# A minibinder along a strand of a Nonomuraea OmpA family protein

The starting design is a 73-residue minibinder that lays its third strand alongside a strand of its target, an OmpA family protein from Nonomuraea.

Target sequence: MFRSLSLALTLVLAPTPQPSTPPGATGAVEDLVLPVEDIIGEVESLDGTESESKQGRQVTVALTSDVLFALDKWQLTAKARQRLKQVAEKVTAEGAGGVVKIEGHTDDQGSDSYNVTLSQRRAQAVQTVMRGLLGGAGVTLQARGYGESRPKLPNLVDGKPVEKNRAKNRRVEIVFTAKQ

Starting design: MLDELVKEFEKNPEAFVEKMKKAAEEAGNKFKPSEGKGKDEVVERVELEVPRKKGKDRKPDQRIILERRYKKQ

All structures and outcomes here are computed predictions about the interface, not measurements.

Binder D61, R63, I65, E67 and R69 make backbone hydrogen bonds with target L46, E44, E42, I40 and D38, respectively. Binder R68, R63 and R52 form salt bridges with target E37, E44 and E50. The binder's first helix lies against the same region through L2, D3 and E10. Each variant mutates the best design so far and is compared with it.

## The paired strand and its surroundings

L2A + R63E changes a helix leucine that rests against target G41, E42, V43, E52 and S53, and the arginine that meets target E44 and L46. This variant's predicted grip is far looser, and it cannot be placed reliably. Lost hydrophobic bulk and repulsion from target E44 are both plausible causes.

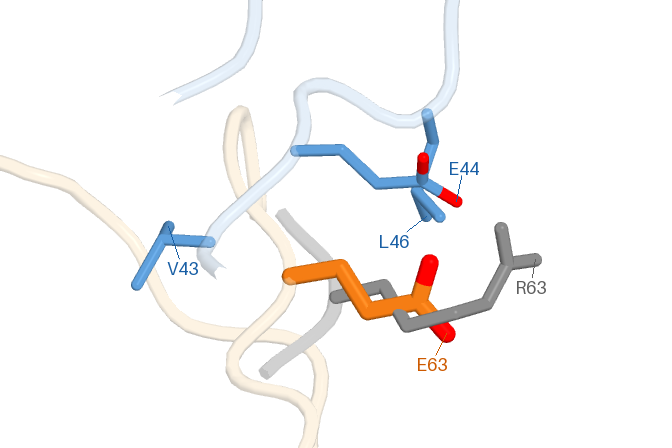
R63E, laid onto the earlier pose, with the old side chain gray, the new one orange and target V43, E44 and L46 blue. Dashes in these pictures mark polar contacts in a single prediction; the discussion ignores those that don't recur across predictions.

P51F + Y70R replaces a loop proline with no lasting target contact and a third-strand tyrosine that grazes target V36. Afterward, the binder is expected to bind far more loosely. No dependable pose emerges, and such sparse contacts do not explain why.

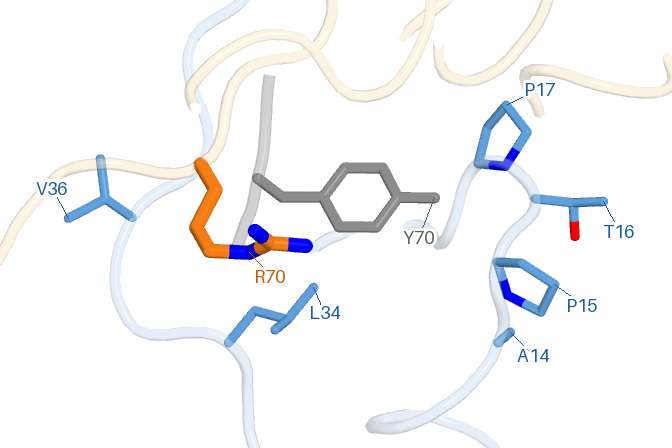
Y70R, laid onto the earlier pose, with target residues including L34 and V36.

E14Q neutralizes a second-helix glutamate that brushes target T16 and P17. Predicted affinity is about unchanged. The pose shifts, Q14 finds no steady partner, and binder R52 loses its bridge to target E50, suggesting that bridge is dispensable.

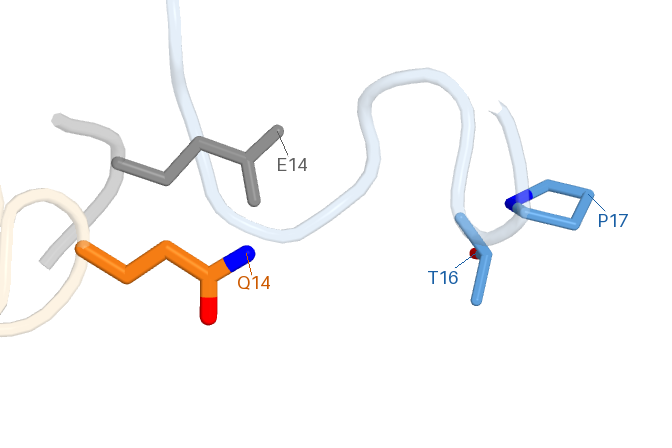
E14Q with target T16 and P17.

I64F + R68P alters the third strand, where I64 lightly contacts target E42 and V43, and R68 meets target E37 and I39. If the binder takes on both, its predicted engagement is impaired, with no trustworthy pose. Proline removes the charge and may distort the strand, though phenylalanine could also contribute.

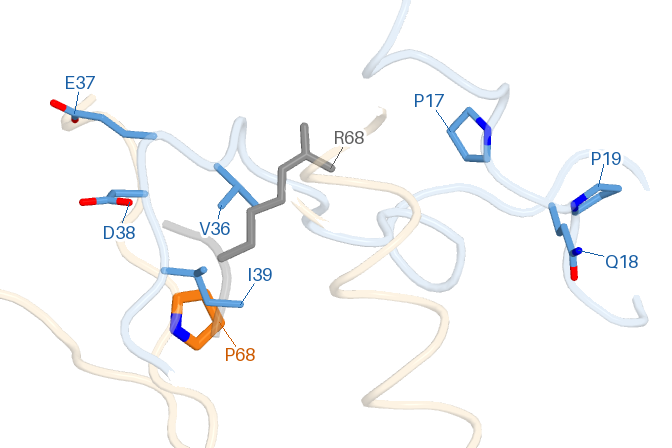
R68P with target residues including E37, D38 and I39.

E44Q changes the binder's own E44, a second-strand residue that skims target P15. Against the best design so far, still the starting one, it improves predicted binding and is carried forward. Q44 has no steady contact, but in the shifted pose binder R69 leans on target I40, while binder R68 stops packing against target E37 and keeps the salt bridge. Shedding a negative charge may suit this acidic site.

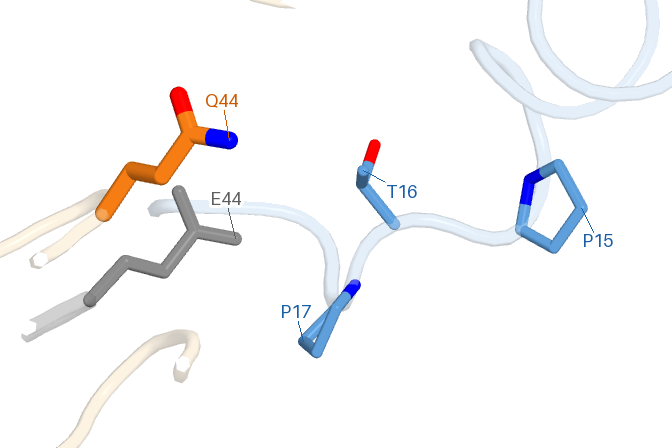
Binder E44Q with target P15, T16 and P17.

## Around target L46 and E37

E49V + R63I replaces binder residues that both lie against target L46, with R63 also bridging to target E44. The modelled grip is far looser, and the placement uncertain. Both variants that remove R63 fare badly, consistent with a useful salt bridge, but neither isolates it.

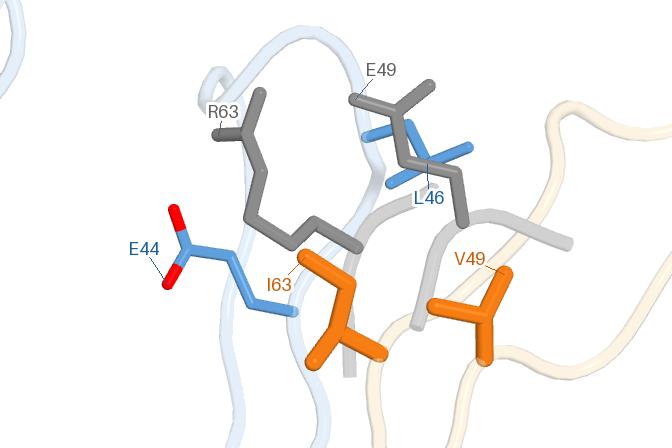
E49V + R63I with target E44 and L46.

R68Q removes the charge that pairs with target E37, on a side chain that also covers target I39. After this mutation, the binder is predicted to bind more loosely. Q68 still covers I39 and hydrogen-bonds to E37, but the pose shifts and binder I65 loses contact with target E44. A neutral hydrogen bond seems a poor substitute for the salt bridge.

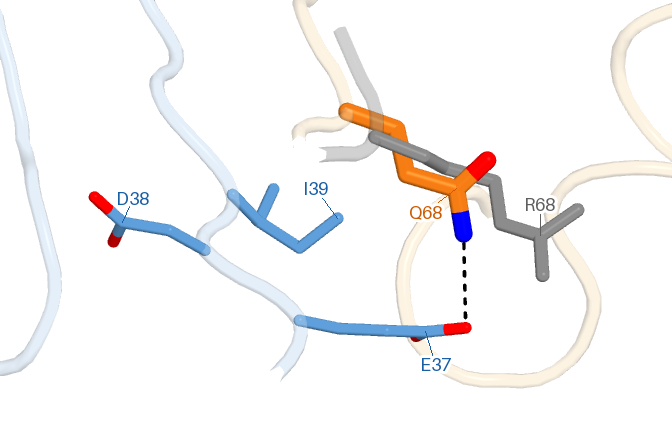
R68Q with target E37, D38 and I39, the old binder laid onto the new pose.

P60R changes the loop proline just before the third strand, in glancing contact with target L46. The prediction flags a large affinity loss, without a reliable pose. Proline's rigidity may help position the strand, since its slight contact explains little.

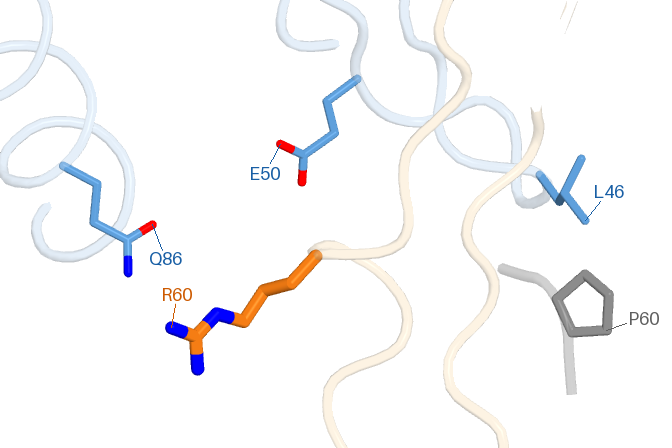
P60R, laid onto the earlier pose, with target L46, E50 and Q86.

R68E reverses the charge beside target E37 and I39. With it, engagement is expected to be impaired. E68 lies against both but brings like charges together, and the shifted pose separates binder I65 from target E42. Every replacement tried at position 68 gives up the positive charge, a likely common cause.

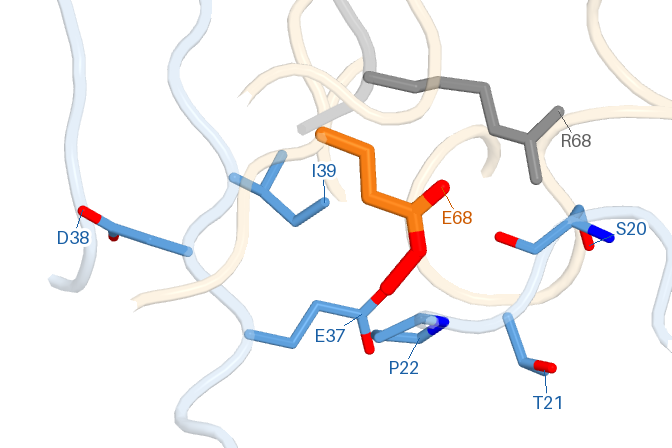
R68E with target residues including E37, D38 and I39.

## The periphery and the middle of the strand

E18W puts tryptophan at a second-helix position with no regular target contact. Compared with the best design so far, predicted binding is about the same, and the mutation is not kept. The pose shifts, but W18 also finds no partner, so its bulk apparently goes unused.

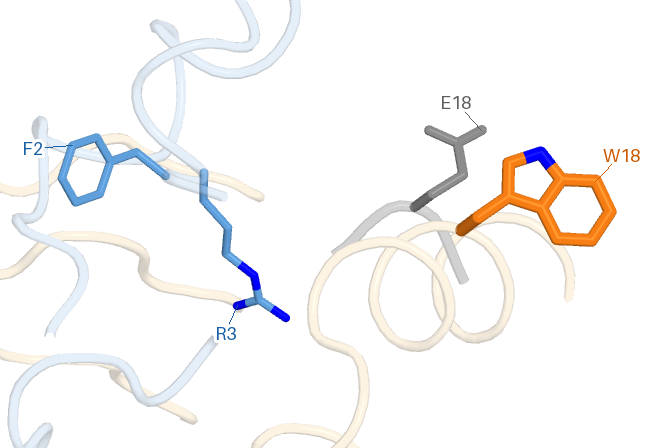
E18W with target F2 and R3.

L66N + Q73H replaces a third-strand leucine that grazes target I40 and G41, and the binder's last residue, which has no steady contact. The computed grip is far looser, with no credible placement. Asparagine is polar and less suited to strands, so it may unsettle this one, although Q73H cannot be excluded.

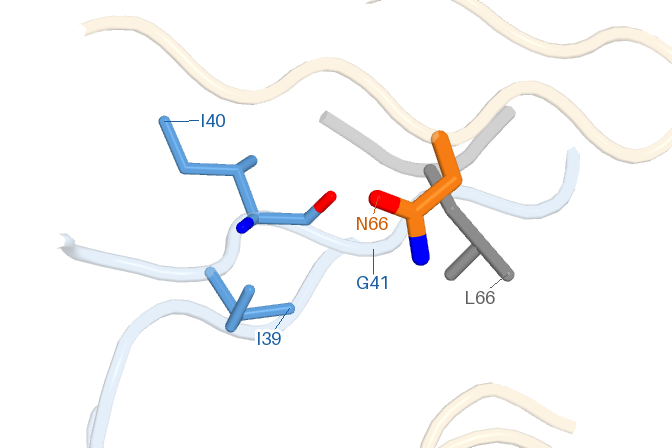
L66N, laid onto the earlier pose, with target I39, I40 and G41.

M1E + G36K changes the binder's first residue and a first-strand glycine, neither in sustained contact with the target. Afterward, the binder is predicted to bind tighter, and both mutations are kept. E1 now rests against target S6, while K36 has no steady partner. As the pose shifts, binder L2 leaves target E52 and S53, and binder R69 leaves target I40. The new contact or a firmer strand might account for the gain.

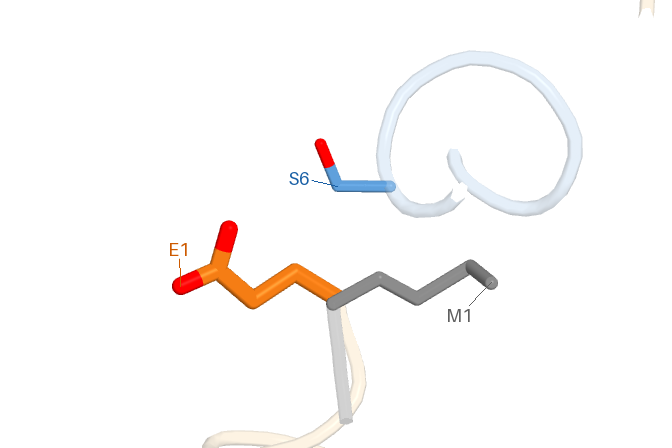
M1E with target S6, the old binder laid onto the new pose.

L66F enlarges the leucine that brushes target I40 and G41. The prediction flags an affinity loss. F66 presses against target G41 and binder L2 regains target E52 and S53, but binder V6 loses target I39. The ring may disturb how the helix sits beside the strand.

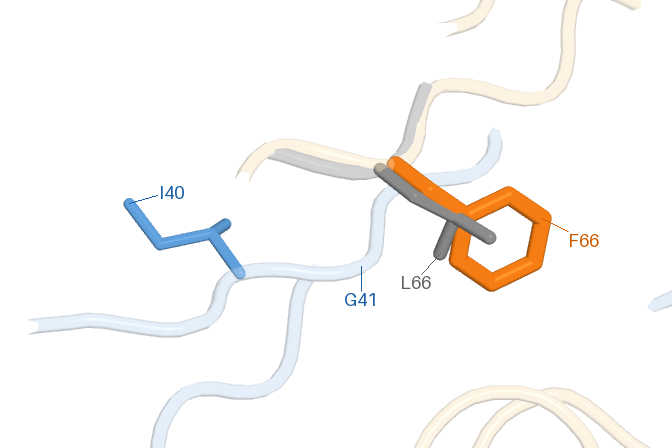
L66F with target I40 and G41.

N12H + I64N changes a loop asparagine without a steady partner and the isoleucine that now skims target L9, E42 and V43. If the binder takes on both, modelled engagement is greatly impaired and the pose becomes uncertain. Together with I64F, this suggests position 64 prefers a branched aliphatic side chain, though neither mutation is tested alone.

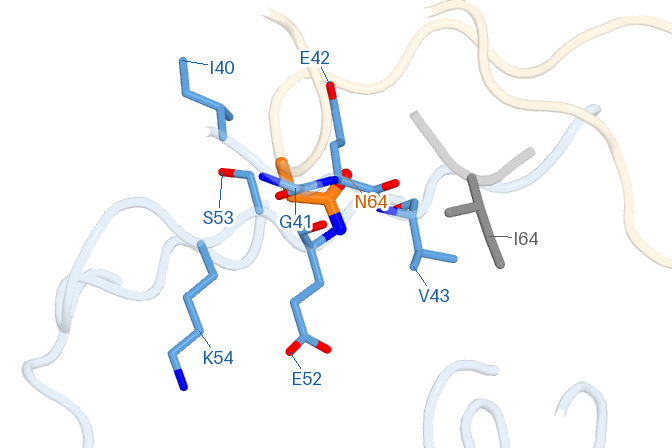
I64N, laid onto the earlier pose, with target residues including E42 and V43.

## The first helix and the strand's far end

V6I slightly lengthens a first-helix side chain that sits against target I39. Judged against the best design so far, it improves predicted binding and is carried forward. In the shifted pose, I6 keeps I39 and also reaches target G41, probably filling space left by glycine's lack of a side chain.

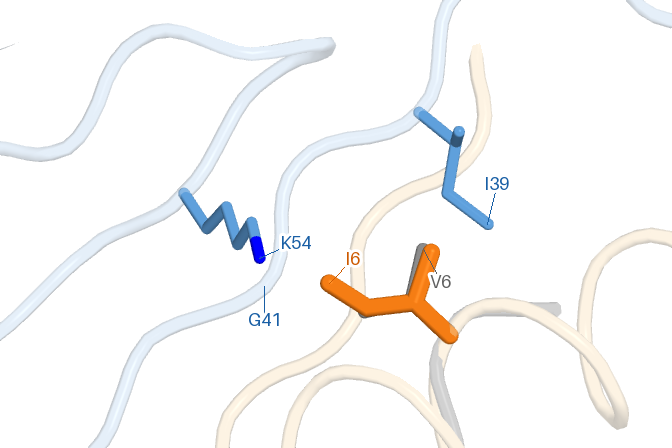
V6I with target I39, G41 and K54, the old binder laid onto the new pose.

E14S + Y70P replaces a glutamate now without steady contact and the tyrosine that now lies against target E37. The predicted grip is looser. S14 has no partner and P70 only brushes target V36, although the shifted pose returns binder R69 to target I40. Since E14Q changes little and both variants lacking Y70 suffer, the tyrosine's loss is the likelier cause.

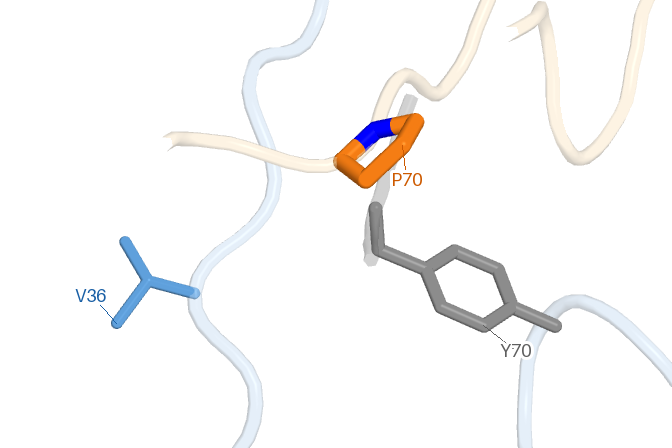
Y70P with target V36, the old binder laid onto the new pose.

D3S + P33L replaces the helix aspartate that touches and salt-bridges target K54, and a first-strand proline with no lasting contact. After both, the binder is expected to bind tighter, and the pair is kept. S3 hydrogen-bonds to target K54, and binder K7 to target Q180. Binder L2 trades target V43 for E52 and S53. L33 has no steady contact but may regularize its strand, so either mutation could be responsible.

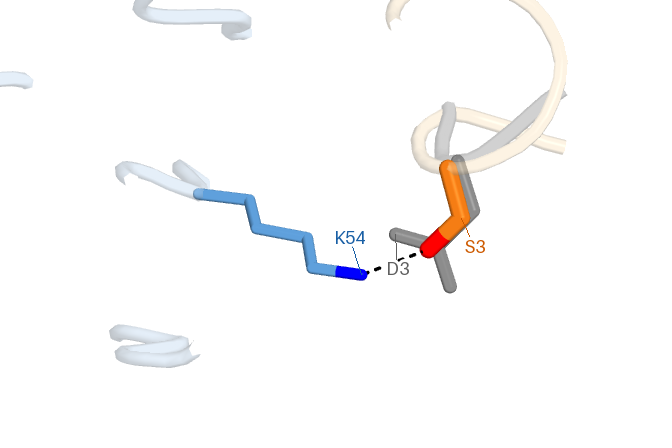
D3S with target K54, the old binder laid onto the new pose.

## The whole interface

The best design overall carries M1E + D3S + V6I + P33L + G36K + E44Q. It is predicted to bind far better than the start, with a confidently modelled interface.

Final design: ELSELIKEFEKNPEAFVEKMKKAAEEAGNKFKLSEKKGKDEVVQRVELEVPRKKGKDRKPDQRIILERRYKKQ

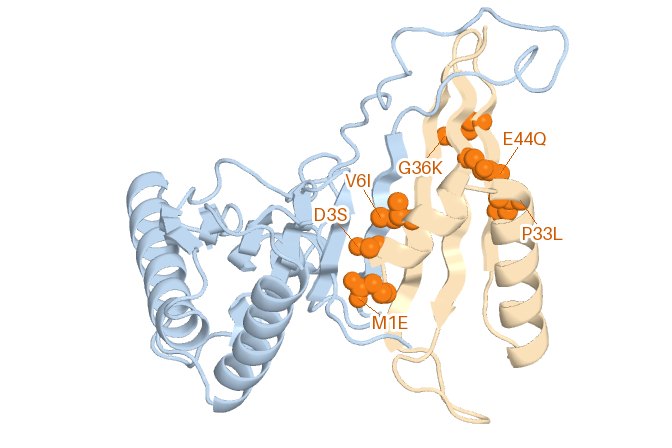
The final complex, with the target pale blue, the binder pale orange and side chains that differ from the start as orange spheres.

The predictions favor a binder strand whose positions 61, 63, 65, 67 and 69 pair with the target backbone from D38 to L46. They favor arginine at binder position 68, opposite target E37, and probably at 63, opposite target E44. On the binder's helix, they favor isoleucine at 6 over target I39 and G41 and, less certainly, leucine at 2 and a hydrogen-bonding residue at 3 for target K54.

They also favor keeping binder P60 and L66, and probably I64 and Y70, despite their modest contacts. The changes to avoid are neutral or acidic replacements for R68, extra bulk at 66 and, on evidence from paired mutations, proline within the third strand or polar residues at 64 and 66.